# Mutations in a nanobody designed against a Toprim domain-containing protein

Target, a Toprim domain-containing protein from Sphingomonadaceae (possibly one domain of it): MLASFEPALLVAMRKAGAIAAIQRIFLDPSTADYTEKRVLGQAIGAAWTNGPPGKTIGICEGFETAAAYTSLTGIQAWATMGAKRFHQVDIPASVETVILLADNDAEGRRARERAAETYRRPGLAIETEWPPFRMNDWAQLLKR

Starting nanobody, numbered sequentially rather than by an antibody scheme: EVQLVESGGGLVQAGGSLRLSCVASGIDISRIPMAWYRQPPGNERDWVATIRRSRTYYADSVKGRFTVSRDNAKNTLYLQMNSLEPEDTATYYCWDPPNAIWGQGTLVTVSS

Computed backbone of the complex, before any changes:
């Protein structure tokens, strides 16, 4: 048999309002654990978004963290869908402030440092905000 | 120990105004994001407004009618609510994400 059907979660990543890439998160049908992730299209510059940008946007690695931050604060947050892309979002000219919402672990701290340097430009304020306590990310607040 | 105490709720007719206060102790609210939430009777808590540093953010349902502010000298968060509608009836809470602390809440009832 040369073909099979595998369950996957599809996550659209947008650039300038248009879908630029899709991350496919394949799932084990017996356990529902993810088995691998594959990107179709151009992910560099793109992000998962939950609405149009305001003057302030947050940058997160995962879409759950981005959605949680927006639910908790009302501030739009975008997800890079990978730590290596944390510094690679095309930030619209209309944005005046970026909040780096990195995961609170060693990889996240390194990603934040890289992004703070990479996004630096005149007219853009770059800020950082860590989740409270020892939580790894903002999504953990919603599970409580 | 961190404590948040809301006050200023009450009964008001539609079209009226109220100002809610949240007095914080044990924490300096000027350096962290602070938010207002509300829980309508029989419903889940909904985000209302956030103040972070010098910027404010509002839910679409209250934008233009509510204003969040704070007085750093008094360590107090405010919510000015104007043009109140019956749908604004809820218990209002201030929220301190860094310490995962909710206040006790203050009830706002808007009659038609």
């Amino acid at each position: 048999m040369l073909a099979s059907f595998e369950p996957a979660l599809l996550v659209a990543m947008r650039k300038a309002g248009a879908i630029a890439a899709i991350q496919r998160i394949f799932l084990d049908p017996s356990t529902a654990d993810y088995t691998e992730k594959r990107v179709l299209g151009q992910a560099i510059g793109a992000a998962w978004t939950n609405g149009p940008p305001g003057k302030t946007i947050g940058i997160c690695e995962g879409f759950e963290t981005a959605a949680a931050y927006t639910s908790l604060t009302g501030i739009q947050a975008w997800a890079t869908m990978g730590a290596k892309r944390f510094h690679q979002v095309d930030i619209p000219a209309s944005v005046e402030t970026v909040i780096l919402l990195a995961d609170n672990d060693a990889e996240g701290r390194r990603a934040r440092e890289r992004a703070a340097e990479t996004y630096r430009r005149p007219g853009l304020a770059i800020e950082t905000e860590w989740p409270p306590f020892r939580m790894n990310d903002w999504a953990q607040l919603l599970k409580r | 120990e961190v404590q948040l105490v809301e006050s200023g709720g009450g009964l008001v007719q539609a079209g009226g105004s109220l100002r809610l206060s949240c007095v914080a102790s044990g924490i300096d609210i000027s350096r962290i994001p602070m938010a207002w939430y509300r829980q309508p009777p029989g419903n889940e808590r909904d985000w209302v407004a956030t103040i972070r540093r010098s910027r404010t953010y509002y839910a679409d349902s209250v934008k233009g009618r509510f204003t969040v502010s704070r007085d750093n000298a008094k360590n107090t968060l405010y919510l000015q609510m104007n043009s109140l509608e019956p749908e604004d009836t809820a218990t209002y809470y201030c929220w301190d994400p860094p310490n995962a602390i909710w206040g006790q809440g203050t009830l706002v009832t808007v009659s038609s």

All structures and binding effects here are computed rather than measured, and may be mistaken.

## Round 1: P33→T

The first mutation, P33→T, replaces a CDR1 proline that packs against the target's E129. Applied to the starting design, it is predicted to favor binding, and the variant becomes the baseline, the best design so far. T33 hydrogen-bonds to E129, while the binder's R52 stops packing against that glutamate. A hydroxyl is probably a better partner for the carboxylate than a nonpolar ring.

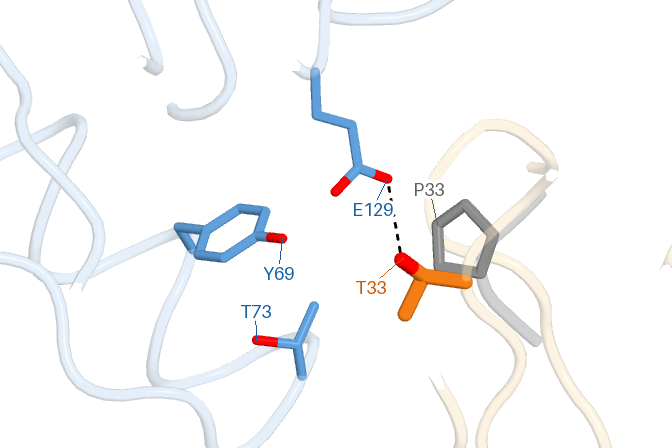
P33→T near target Y69, T73 and E129, with the old side chain gray, the new one orange and target residues blue. Throughout, dashed lines are the polar contacts of just the one model drawn; the text follows the consensus of the predictions, so the two can differ.

## Round 2: Y57→D

Y57, in CDR2, hydrogen-bonds to target T56 and packs against T56 and I75. Once Y57→D is made, the binder is expected to grip the target far more loosely than the baseline does, and the mutation is dropped. No reliable binding pose emerges. A short, charged side chain presumably cannot cover the nonpolar I75 as the ring does.

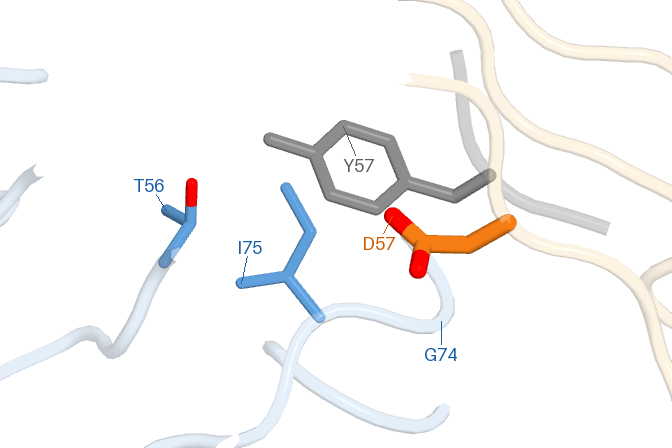
Y57→D with target T56, G74 and I75.

## Round 3: T33→K and Y57→T

This round pairs T33→K, at the hydrogen bond to target E129, with Y57→T, at the ring lying against target T56 and I75. The modelled binder now binds much less readily, and neither mutation is kept. The complex cannot be placed with confidence. Lysine could in principle pair with E129, but it may be too long here, or threonine too small at 57; the two effects cannot be separated.

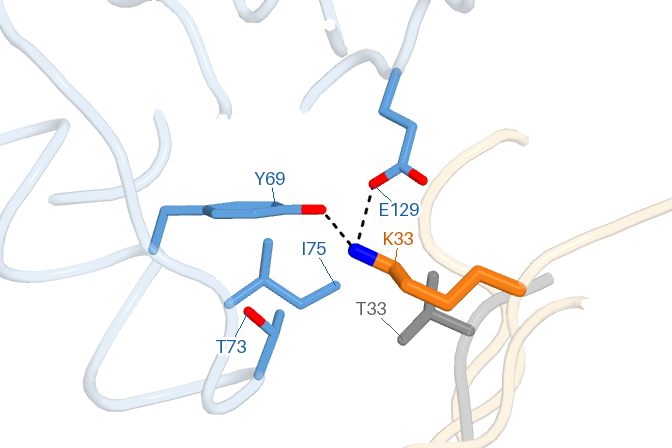
T33→K with target Y69, T73, I75 and E129.

## Round 4: R55→I

R55→I alters a CDR2 arginine that only grazes target T56 and T97 in the baseline. The mutation is predicted to be binding-neutral and is not retained. I55 merely brushes target K55 and T56. The binder's Y57 loses its contacts with T56 but gains G74, and its W95 gains L141. Position 55 seems too peripheral to matter much.

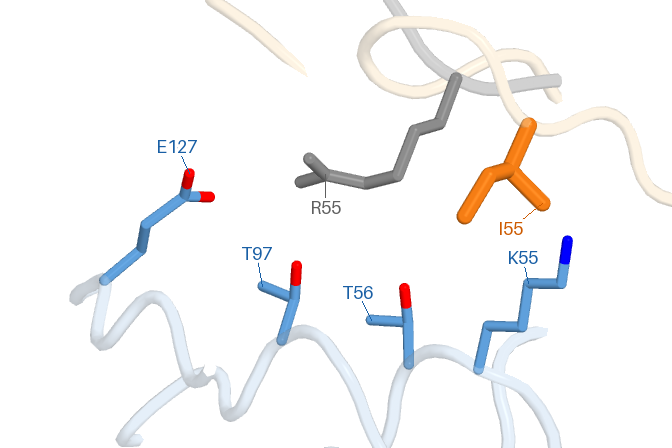
R55→I with target K55, T56, T97 and E127.

## Round 5: P98→K

P98, in CDR3, rests against target P132. With P98→K, the computed grip is tighter than the baseline's, and the mutation is carried forward. K98 still packs against P132 and forms no salt bridge. The binder's W95 gains a hydrogen bond to the backbone of target L72, and P97 packs against that leucine; meanwhile, framework residue Y37 loses its L72 contacts and T33 its bond to E129. Removing a proline may let the loop settle differently, but these exchanges do not clearly explain the gain.

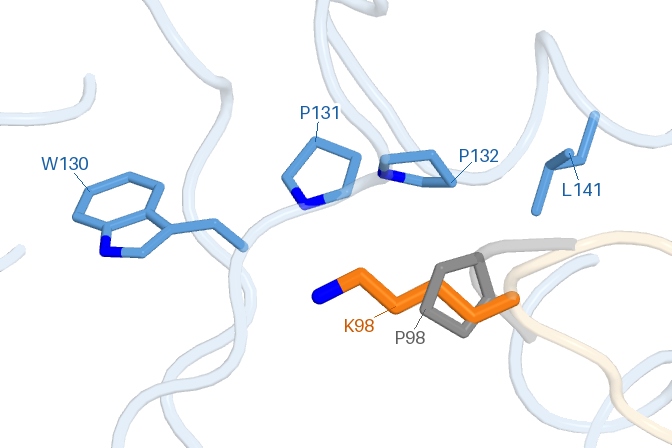
P98→K with target W130, P131, P132 and L141.

## Round 6: R52→H

R52, in CDR2, packs against target I75 and I99 and forms salt bridges with E127 and E129. Carrying R52→H, the binder is predicted to bind far less readily, so arginine stays. The variant has no dependable pose. Histidine is shorter and mostly uncharged at neutral pH, making it unlikely to bridge two glutamates.

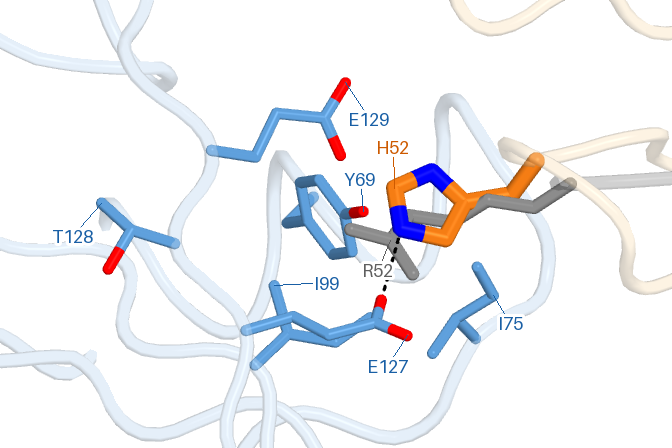
R52→H with target Y69, I75, I99, E127, T128 and E129.

## Round 7: R52→L

R52→L puts an aliphatic side chain at the same site, where arginine meets both target isoleucines and both glutamates. In the prediction it strongly disfavors binding, and it is discarded. Again no trustworthy pose is found. Leucine might suit I75 and I99, but it offers nothing to the charges of E127 and E129.

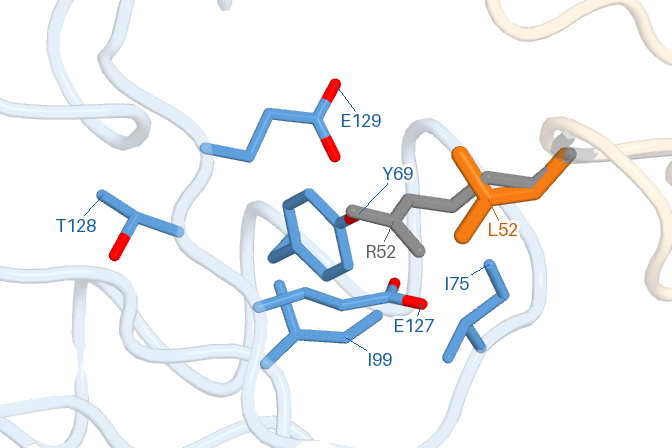
R52→L, overlaid on the baseline's pose, with target Y69, I75, I99, E127, T128 and E129.

## Round 8: Y57→F and A100→D

Y57→F removes the hydroxyl from the ring that contacts target T56 and I75, while A100→D replaces a CDR3 alanine that scarcely reaches target L141. Once both are made, the binder is expected to hold the target more tightly, and the pair joins the baseline.

The pose shifts. F57 keeps the packing without the hydrogen bond to T56, and D100 packs against target P132, L141 and R144, forming a salt bridge with the last. The binder's T33 regains its bond to E129, Y37 moves its backbone hydrogen bond from S71 to L72, and R55 leaves T97 and E127 for a salt bridge with E96. The broader CDR3 contact plausibly helps, but neither mutation can be credited alone.

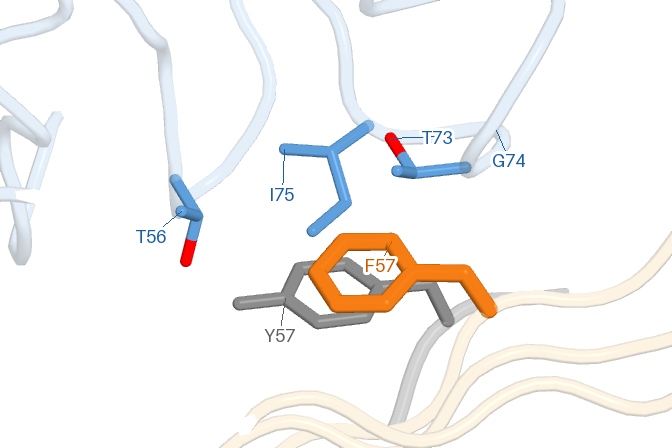
Y57→F with target T56, T73, G74 and I75.

## Round 9: F57→L

F57→L exchanges the binder's ring against target T56 and I75 for a smaller, branched side chain. The binder now binds less readily in the model, and phenylalanine remains. L57 packs against G74 and I75 but no longer T56, and the binder's R52 loses I75. Hydrophobicity alone appears insufficient; a broad ring probably spans this patch better.

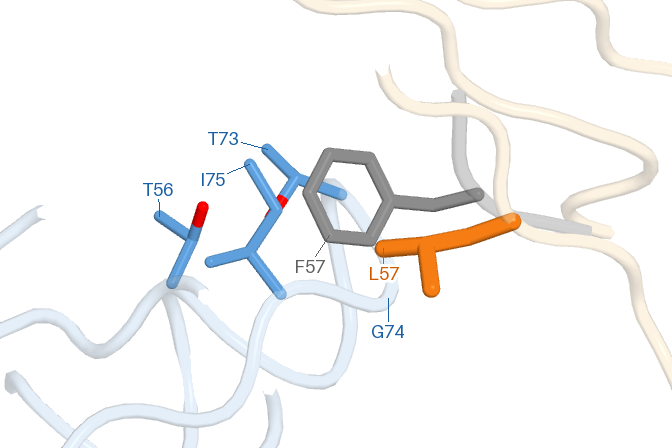
F57→L with target T56, T73, G74 and I75.

## Round 10: T50→F

T50, in CDR2, hydrogen-bonds to the backbone of target T73 and packs against T73 and I75. Applied to the baseline, T50→F is predicted to disfavor binding sharply and is set aside. No credible pose results. Phenylalanine lacks the hydroxyl and is likely too bulky for a position so close to the target backbone.

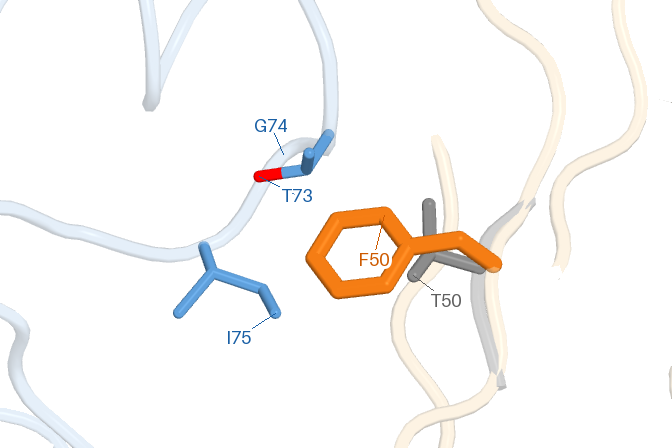
T50→F, overlaid on the baseline's pose, with target T73, G74 and I75.

## Round 11: P97→I

P97, in CDR3, lies against target W138. After P97→I, the modelled grip is about as tight as before, and the baseline stands. I97 also packs against W138, although the binder's T50 loses contact with I75. Either nonpolar side chain seems adequate beside the tryptophan.

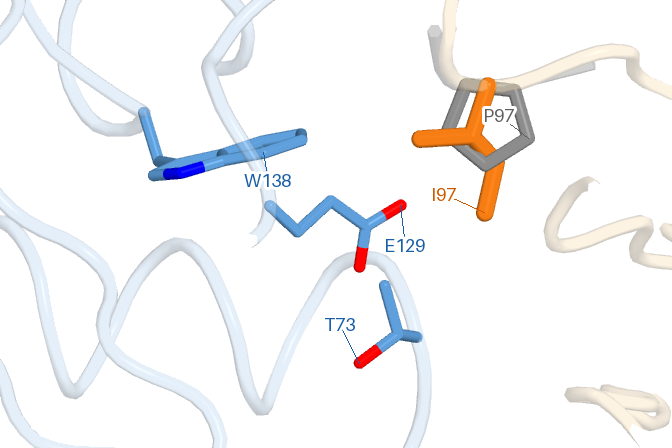
P97→I with target T73, E129 and W138.

## Round 12: R31→S and R55→S

R31→S changes a CDR1 residue with no steady target contact, and R55→S an arginine that packs against target K55 and pairs with E96. The double mutant is predicted to bind much as before and is not adopted. S31 makes no lasting contact, S55 only skims target T56, and the binder's T50 loses I75. The E96 salt bridge appears dispensable, perhaps because water competes for it at the interface's edge.

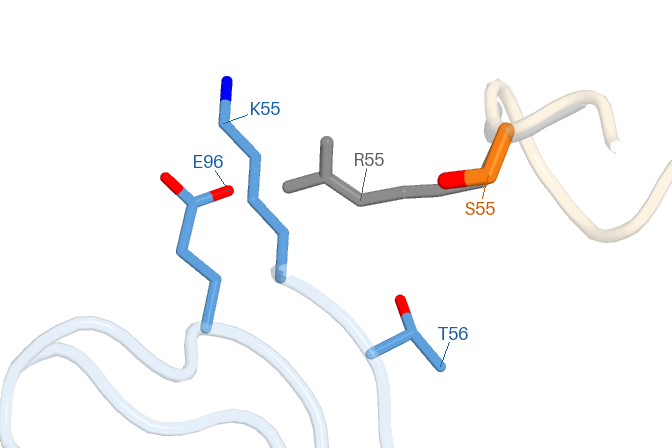
R55→S with target K55, T56 and E96.

## Round 13: R52→Y

R52→Y places a large aromatic residue where the binder's arginine packs against target I75, I99 and E129 and pairs with E127 and E129. Its computed effect strongly disfavors binding, and it is dropped. Y52 packs against all four residues but forms neither salt bridge, and the binder's T50 loses I75. Together with the histidine and leucine variants, this suggests that the site needs positive charge as well as reach.

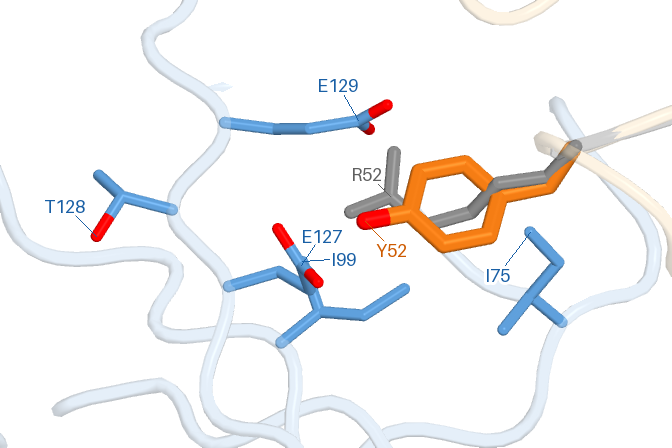
R52→Y with target I75, I99, E127, T128 and E129.

## Round 14: R52→I and F57→Y

R52→I replaces the arginine bridging target E127 and E129, and F57→Y restores the hydroxyl to the ring against T56 and I75. With both made, the binder is expected to grip far more loosely, and neither is kept. It adopts a different pose: I52 packs against target P132, while Y57 packs against T73 and hydrogen-bonds to E129. Losing arginine is the likelier cause, since earlier baselines accommodate Y57, though this round does not isolate it.

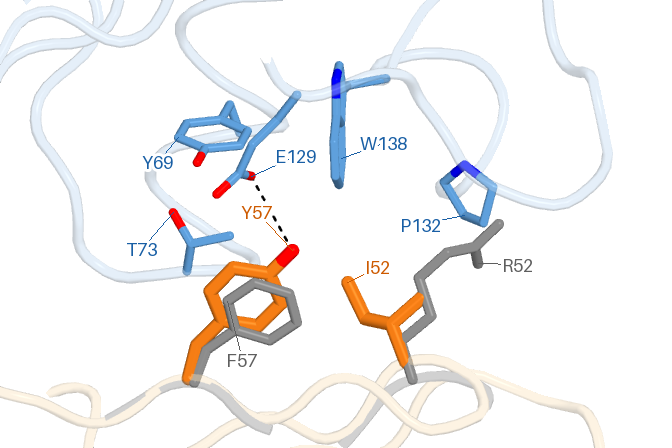
R52→I and F57→Y, with the baseline binder overlaid on the variant's pose, near target Y69, T73, E129, P132 and W138.

## Round 15: R55→S and P97→L

R55→S, at the contact with target K55 and E96, is here combined with P97→L, beside target W138. The binder's predicted binding is essentially unchanged, and the baseline stays. S55 again only brushes T56, L97 packs against both W138 and E129, and the binder's T50 loses I75. Both positions look tolerant, in line with their other variants.

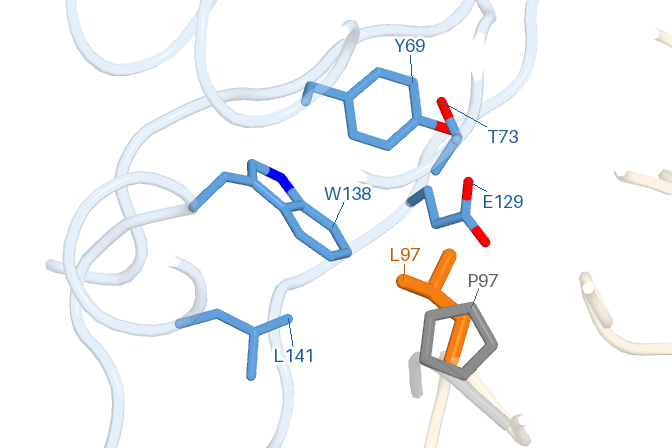
P97→L with target Y69, T73, E129, W138 and L141.

## Round 16: D100→N

D100→N removes the charge from the binder residue that packs against target P132, L141 and R144 and pairs with R144. The mutation is modelled as binding-neutral, and aspartate is retained. N100 keeps P132 and L141 but loses R144, while the binder's R52 loses I75. The salt bridge therefore seems unnecessary; any benefit at this position may come from packing.

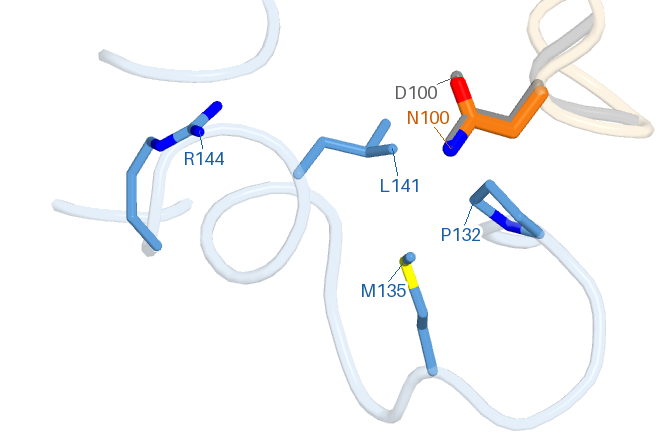
D100→N with target P132, M135, L141 and R144.

## Final design

The best design is that of round 8, carrying P33→T, Y57→F, P98→K and A100→D. Its interface is confidently modelled, and it is predicted to bind far better than the starting nanobody.

Final sequence: EVQLVESGGGLVQAGGSLRLSCVASGIDISRITMAWYRQPPGNERDWVATIRRSRTFYADSVKGRFTVSRDNAKNTLYLQMNSLEPEDTATYYCWDPKNDIWGQGTLVTVSS

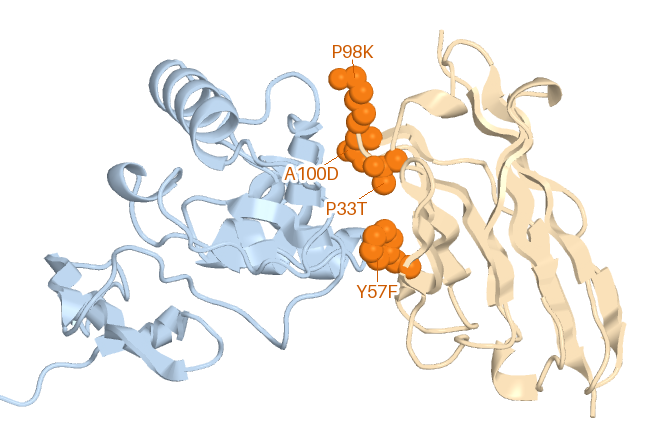
The final complex, with the target pale blue, the binder pale orange and side chains that differ from the start as orange spheres.

## What the target wants from a binder

The predictions favor arginine at binder position 52, pairing with target E127 and E129 while packing against I75 and I99. They also favor an aromatic ring at 57 over target T56 and I75, and a small hydroxyl-bearing residue such as threonine at 50 and 33, facing the T73 backbone and E129 respectively. The binder's R53 pairs with E127, and Y37, W47 and W95 contact the target's L72–G74 stretch, although none of these four is varied.

In CDR3, lysine is favored over proline at 98, for unclear reasons. Proline, isoleucine or leucine serves at 97 against target W138, and aspartate or asparagine at 100 against P132 and L141. Positions 31 and 55 appear permissive. The changes to avoid, according to the predictions, are neutral replacements at 52, bulk at 50, and smaller, nonaromatic side chains at 57.